Minibinder design against a Staphylococcus Txe/YoeB toxin

The target is a Txe/YoeB family addiction module toxin from Staphylococcus, or possibly one domain of it. Its binding site combines strands, loops and a short stretch of helix, with both hydrophobic and charged side chains.

Target sequence: MSKYSIIIHISVKEDLKKLKQSRLMNEAITIINTLKYDPYEDSQSYTKLLSNKFNYYSRRISYEHRMIYKVNEENKEVLILSLWSYR

Starting minibinder, 93 residues: GSKEELLIMATLYAGLPPEDDPEDERMRRAAGRRVLRLAKKYPEEAEKVVREVLKEAEKELKETKDPKERRRLEFGIRALKKLLKRVEKEVAQ

Folding the sequences together gives this model.
């Protein structure tokens, strides 16, 4: 059973809708499933960004995309904040 | 808002290690360019956010003992100092 609920920021929902017919959607679903069970799992190029104070994390979706999220341990929630791409 | 995006981009710029993956280096550099684009619109806010991220990284370094984490923080601090100089130019304009 999942241990975390996932909350997706509206801008990310819009980005995911644009990706619906692409291979990126499958990769995004894979990351979301990982986050439901262990948002700290050492996979998908997991990176804690910089400082414990800001509590941002990143996982690679594809060669040019990363999913950026925060973890609320009190509520067992993961907030997906950005689908970042350099292009 | 702009503050959250600036925080995310500054921490990406400073926090993705450049040696591990050439695609991460491209993402890191793009995040830095995004901060600079935001600084053209909101120069004082961008300066404030980058200074805040730098100050917190410096504070955390003083409390960090793990050598890998210290190296990551030192890289991030150097990156943030370079970024801040460029943002300061936007404030001066």
């Amino acid at each position: 059973m999942s241990k975390y609920s996932i909350i997706i920021h509206i801008s990310v929902k819009e980005d995911l809708k644009k990706l619906k017919q692409s291979r990126l959607m499958n990769e995004a679903i894979t990351i979301i499933n990982t986050l439901k069970y262990d948002p700290y799992e050492d996979s998908q190029s997991y990176t804690k960004l910089l400082s414990n104070k800001f509590n941002y994390y990143s996982r690679r979706i594809s060669y040019e995309h990363r999913m950026i999220y925060k973890v609320n341990e009190e509520n067992k929630e993961v907030l997906i904040l950005s689908l970042w791409s350099y292009r | 808002g702009s503050k959250e995006e600036l925080l995310i981009m500054a921490t990406l710029y400073a926090g993705l290690p450049p040696e591990d993956d050439p695609e991460d280096e491209r993402m890191r550099r793009a995040a830095g360019r995004r901060v600079l684009r935001l600084a053209k619109k909101y120069p004082e806010e961008a300066e404030k956010v980058v200074r805040e991220v730098l100050k917190e990284a410096e504070k955390e370094l003083k409390e960090t003992k793990d050598p890998k984490e210290r190296r990551r923080l030192e890289f991030g601090i150097r990156a943030l100092k370079k970024l801040l100089k460029r943002v300061e130019k936007e404030v001066a304009q």

At the start, binder helix 1 lies against target Leu49, Leu50, Phe54, Tyr56, Ile68, Leu81 and Trp84. Helix 2 meets target Arg60, Arg66, Trp84 and Tyr86, among others, while helices 3 and 4 reach the target's Leu50 to Phe54 segment.

All structures and changes in binding described here come from computation, not measurement. Each round is compared with the reference, the best design so far, and its substitutions carry forward only where stated.

Round 1. L12W with R72H leaves predicted affinity about the same. Binder Trp12 keeps the leucine's contacts with target Leu49, Ile68 and Trp84 and adds Ser58 and Arg66, while position 72 only grazes the target with either side chain. Binder Leu16 loses target Arg66, so the larger ring may be redistributing contact more than adding it.

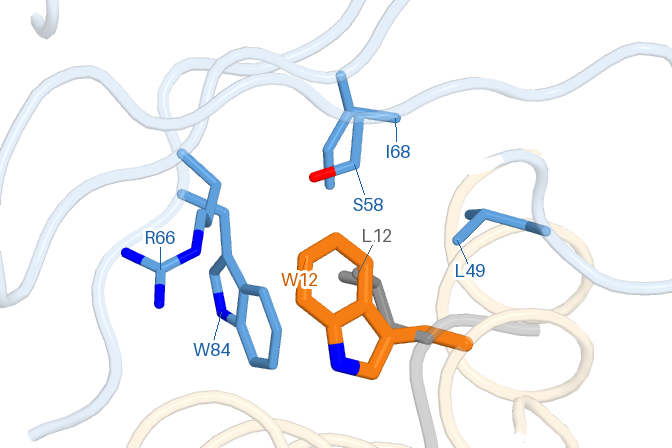
L12W, with the old side chain in gray, the new one in orange, and target Leu49, Ser58, Arg66, Ile68 and Trp84 in blue. The close-ups each come from a single predicted structure, whose polar contacts are dashed; the text counts only contacts that most of the models share.

Round 2. M27A increases predicted affinity and enters the reference. Binder Met27, in helix 2, reaches target Glu64, His65, Arg66, Trp84 and Tyr86, whereas alanine touches only the two aromatic residues. A longer reach need not mean a better fit: a methyl group may let the helix settle against the rings without crowding their polar neighbours.

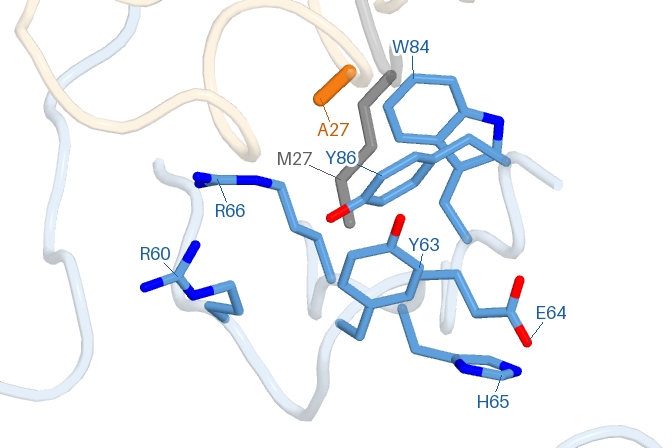
M27A beside target Glu64, His65, Arg66, Trp84 and Tyr86.

Round 3. L16I with D21E gives a poorer predicted binder. In the binder's loop, Leu16 rests against target Thr47, Leu49 and Arg66, but isoleucine, which branches nearer the backbone, only brushes Arg66. Binder Glu21 preserves the aspartate's salt bridge to target Arg60, making the lost packing the likelier cause.

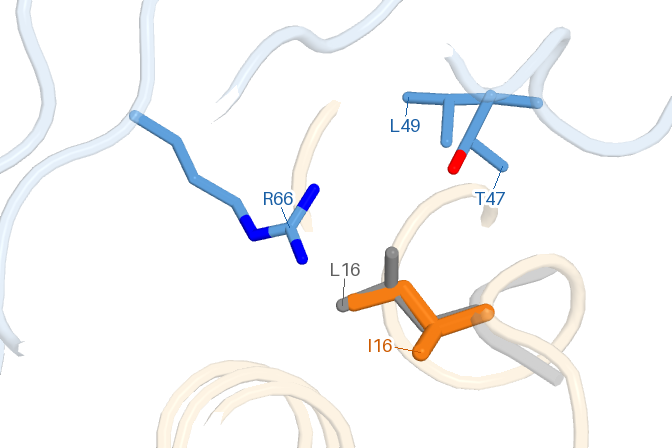
L16I with target Thr47, Leu49 and Arg66.

Round 4. T11V with P17N is predicted to be advantageous, and both carry forward. Binder Val11 keeps the threonine's contacts with target Phe54 and Tyr56 and adds Leu49. Exchanging a hydroxyl for a methyl plausibly suits this hydrophobic patch. However, binder Asn17 gives up the proline's faint contact with target Thr47, and binder Glu23 gains a salt bridge to target Arg60, so neither substitution can take sole credit.

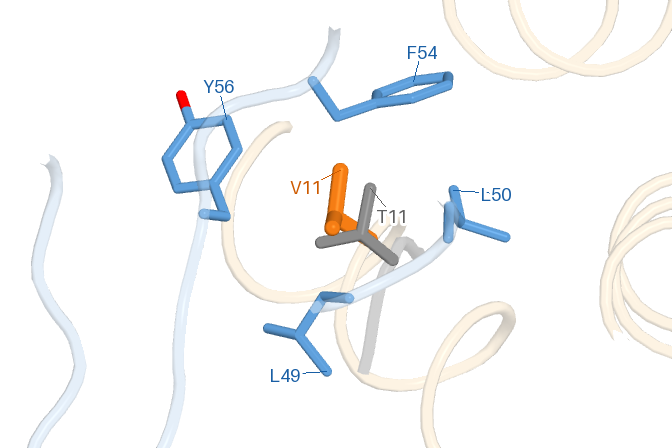
T11V among target Leu49, Leu50, Phe54 and Tyr56.

Round 5. With M9V and L12Q, predicted affinity decreases sharply. Binder Val9 loses the methionine's contact with target Trp84, and Gln12 keeps only target Ile68, giving up Leu49 and Trp84. Binder Ala27 and Ala30 also leave that tryptophan. Shortening one hydrophobic side chain and making another polar probably undoes the packing around its ring.

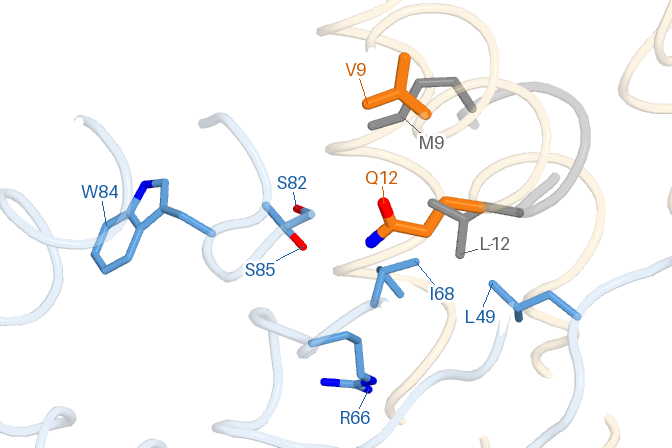
L12Q and M9V near target Leu49, Ile68 and Trp84.

Round 6. A27M lowers predicted affinity. The restored methionine again extends beyond target Trp84 and Tyr86 to Glu64, His65 and Arg66, while binder Ala31 loses target Trp84 and binder Glu23 loses its salt bridge. This single reversal supports the inference from round 2 that a small side chain seats helix 2 better.

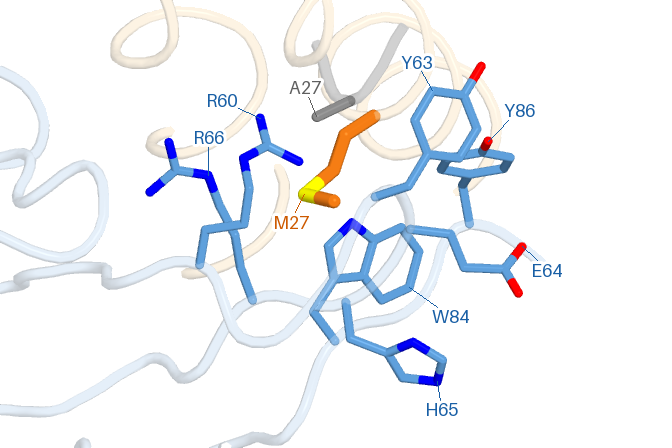
A27M beside target Glu64, His65, Arg66, Trp84 and Tyr86.

Round 7. E4N with A30P is predicted to be damaging. Binder position 4 loses only a marginal contact with target Leu81. Binder Pro30 touches target Trp84 and Tyr86 as alanine does, but binder Ala27 and Ala31 both lose the tryptophan. Proline lacks the backbone amide hydrogen used in helical bonding and may distort helix 2.

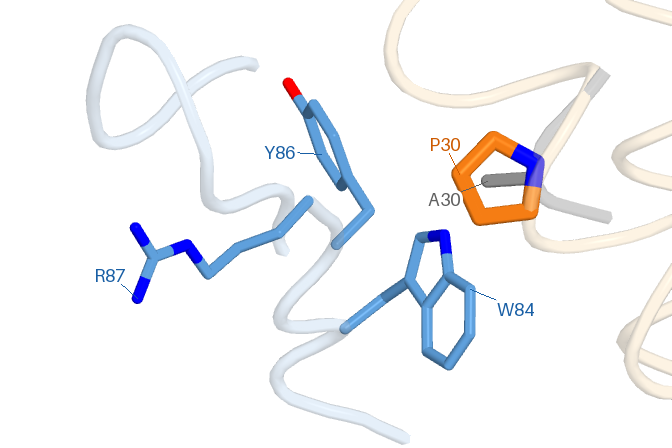
A30P with target Trp84, Tyr86 and Arg87.

Round 8. R37E with E52K gives a better predicted binder, which becomes the reference. These charge reversals lie in binder helices 2 and 3, and neither position has a steady target contact before or after. The contacts do not explain the gain.

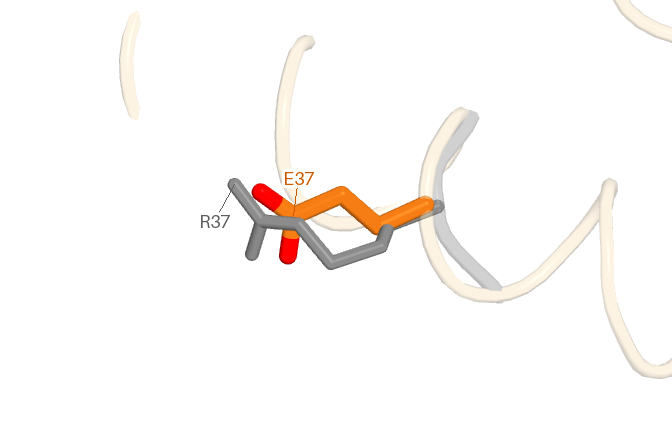
R37E, with no target residue close enough to be drawn.

Round 9. After L16W and R26Y, predicted affinity is much lower. Binder Leu16 touches only target Leu49 in the current reference; tryptophan adds Ser58, Arg66, Ile68 and Trp84, with a hydrogen bond to the serine. Binder Arg26 forms a salt bridge with target Glu64 and a hydrogen bond to the Tyr63 backbone, whereas tyrosine merely grazes Tyr63. Lost polar bonds, crowding by the new tryptophan, or both could be responsible.

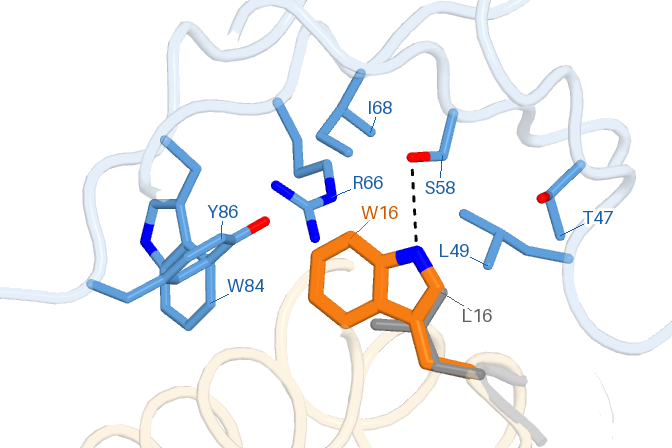
L16W among target Leu49, Ser58, Arg66, Ile68 and Trp84.

Round 10. R33M with L73I decreases predicted affinity. Methionine cannot donate the hydrogen bond that binder Arg33 makes to the backbone of target Arg87. In binder helix 4, Ile73 loses the leucine's contact with target Leu50. Each substitution removes an interaction, so either may contribute.

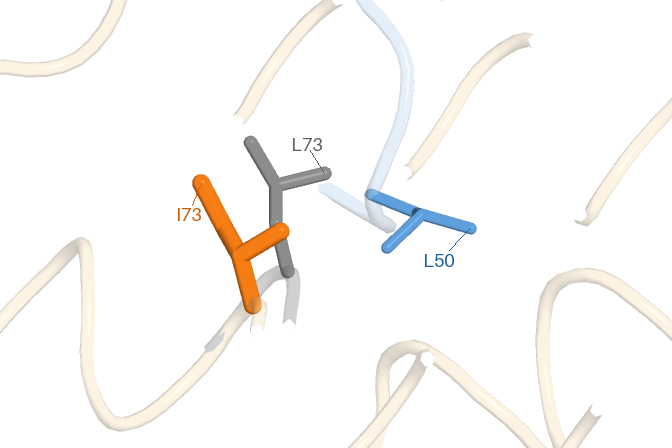
L73I near target Leu50.

Round 11. V11F with E69L makes a poorer predicted binder. Binder Phe11 adds target Leu50 and Phe54 to the valine's partners, Leu49 and Tyr56, while position 69 stays marginal. Meanwhile binder Leu7 loses target Tyr56, and binder Val53 and Ala57 lose target Phe54. The ring may win its contacts by displacing its neighbours.

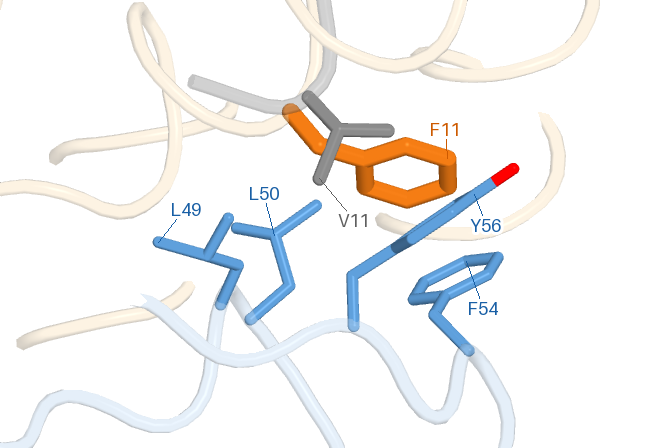
V11F among target Leu49, Leu50, Phe54 and Tyr56.

Round 12. With E4L and D24Y, predicted affinity is lower. Binder Asp24, in helix 2, forms salt bridges with target Arg60 and Arg66; tyrosine lies against target Thr47 and Arg66 but carries no charge. Binder Leu4 trades a faint contact with target Leu81 for packing against His9. The lost charge pairing seems the likelier cause.

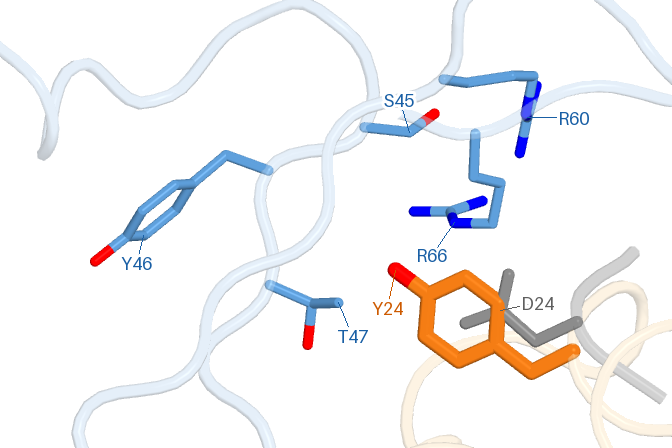
D24Y with target Thr47, Arg60 and Arg66.

Round 13. L16H with E23D is predicted to be severely damaging. Binder His16 keeps target Leu49 and adds Thr47, and binder Asp23 turns marginal contacts into a salt bridge with target Arg60 and packing against Tyr63. Yet the whole binder shifts, and its Leu7, Ile8 and Val11 lose target Tyr56, Leu81 and Leu49, respectively. Disturbing helix 1 apparently outweighs the local gains.

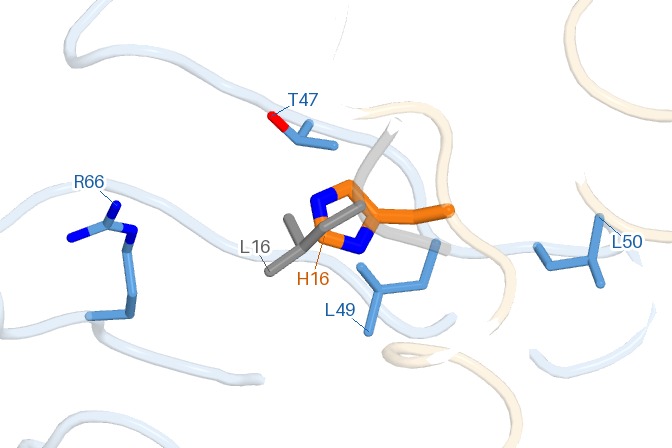
L16H beside target Thr47, Leu49, Leu50 and Arg66.

Round 14. A27I with L73F reduces predicted affinity. Binder Ala27 now sits against target Arg66, Trp84 and Tyr86; isoleucine adds Glu64 and meets Trp84 through a backbone hydrogen bond instead. Binder Arg26 loses its bond to target Tyr63, while binder Phe73 retains the leucine's contact with target Leu50. This fits a preference for a small residue at 27 without isolating it.

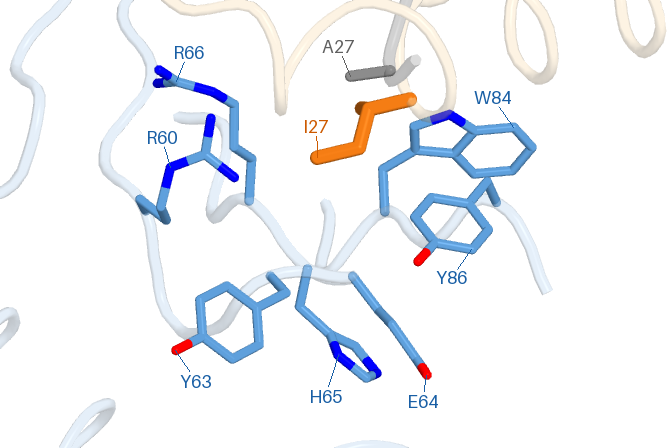
A27I with target Tyr63, Glu64, Arg66, Trp84 and Tyr86.

Round 15. E4D is predicted to be tolerated, with little change, and the reference stands. This helix 1 residue swaps a glancing contact with target Leu81 for one with His9, and binder Leu7 loses target Tyr56. The length of the acidic side chain seems to matter little at this edge.

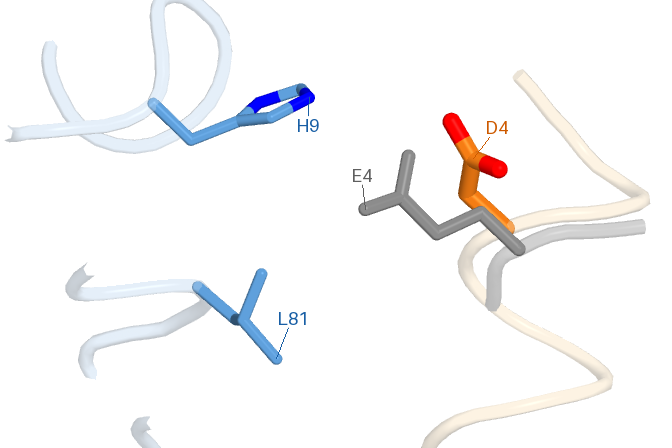
E4D near target His9 and Leu81.

Round 16. D24A with A31Q gives a far poorer predicted binder. Binder Ala24 loses the salt bridges to target Arg60 and Arg66, and Gln31 loses the alanine's contact with target Trp84. Binder Met9 and Leu12 also leave that ring. Both lost charge and added bulk are plausible causes, and a new bridge from binder Asp21 to target Arg66 does not make up the difference.

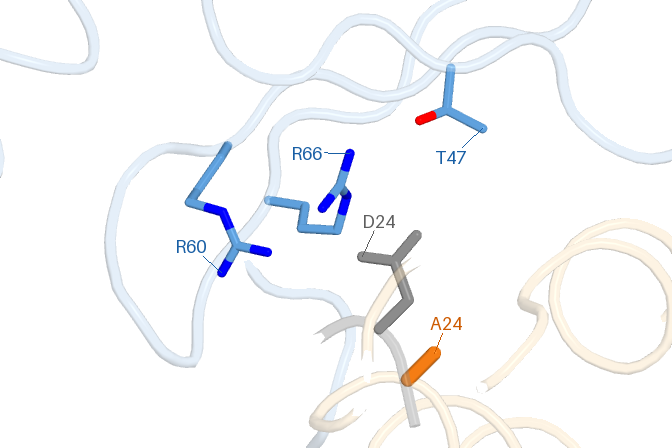
D24A with target Thr47, Arg60 and Arg66.

Round 17. With A14M and R26W, predicted affinity decreases. Binder Trp26 lies against target Tyr86 and Arg87, abandoning the arginine's polar bonds to target Tyr63 and Glu64, which are also lost in round 9. In helix 1, binder Met14 touches target Leu50 as alanine does, but binder Leu73 loses that residue. Either change could account for the decline.

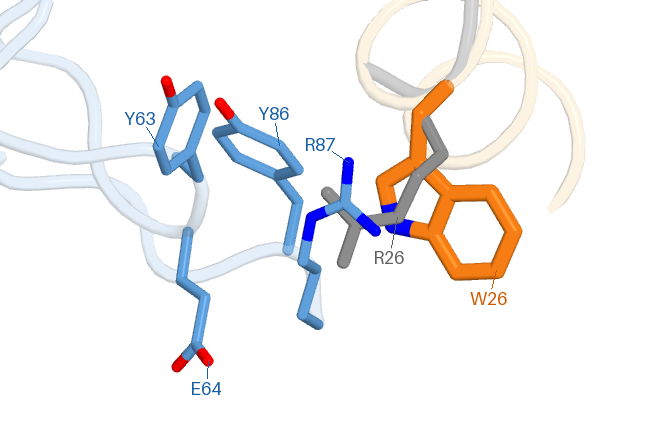
R26W among target Tyr63, Glu64, Tyr86 and Arg87.

Round 18. A14M with A79I greatly lowers predicted affinity. Binder Met14 again keeps target Leu50 while binder Leu73 loses it and Ala57 loses target Phe54, suggesting that methionine crowds this patch. Binder position 79, in helix 4, has no steady target contact in either form, so any effect of isoleucine may act through the binder's own fold.

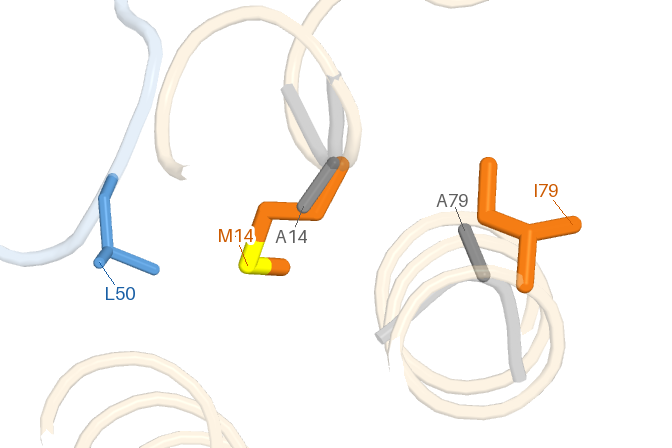
A14M and A79I with target Leu50.

The best design overall is the reference from round 8, carrying T11V, P17N, M27A, R37E and E52K. Its predicted affinity is much higher than that of the starting design, and its interface is modelled with confidence.

Final sequence: GSKEELLIMAVLYAGLNPEDDPEDERARRAAGRRVLELAKKYPEEAEKVVRKVLKEAEKELKETKDPKERRRLEFGIRALKKLLKRVEKEVAQ

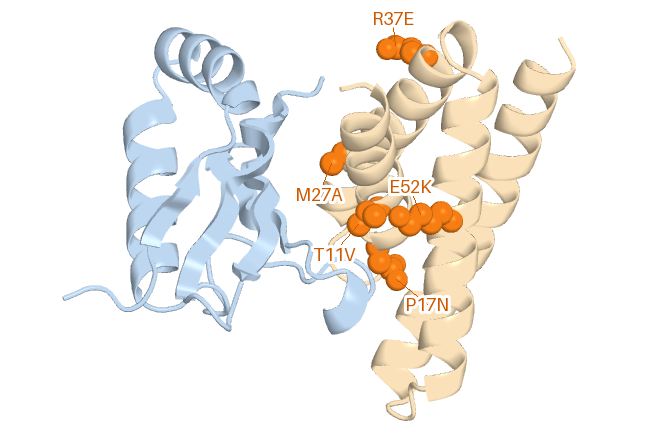
The final complex, with the target in pale blue, the binder in pale orange and the side chains that differ from the start as orange spheres.

The predictions favor a binder that covers target Leu49, Tyr56, Ile68 and Trp84 with medium-sized hydrophobic side chains, here Met9, Val11, Leu12 and Leu16, although tryptophan appears tolerated at 12. They favor alanine where helix 2 faces target Trp84 and Tyr86, most clearly at binder position 27 and probably at 30 and 31. Target Leu50 appears best served by a small residue at binder position 14 and leucine at 73.

Around this core, the favored design pairs binder Asp21 with target Arg60 and binder Asp24 with both Arg60 and Arg66. Binder Arg26 and Arg33 bond to the target backbone, with the former also pairing with target Glu64. The predictions argue against bulk at binder positions 11, 14, 27 and 31, a polar residue at 12, proline at 30, replacing Leu16, and removing the charges at 24, 26 and 33. Apart from position 27, these preferences rest on paired substitutions and remain tentative.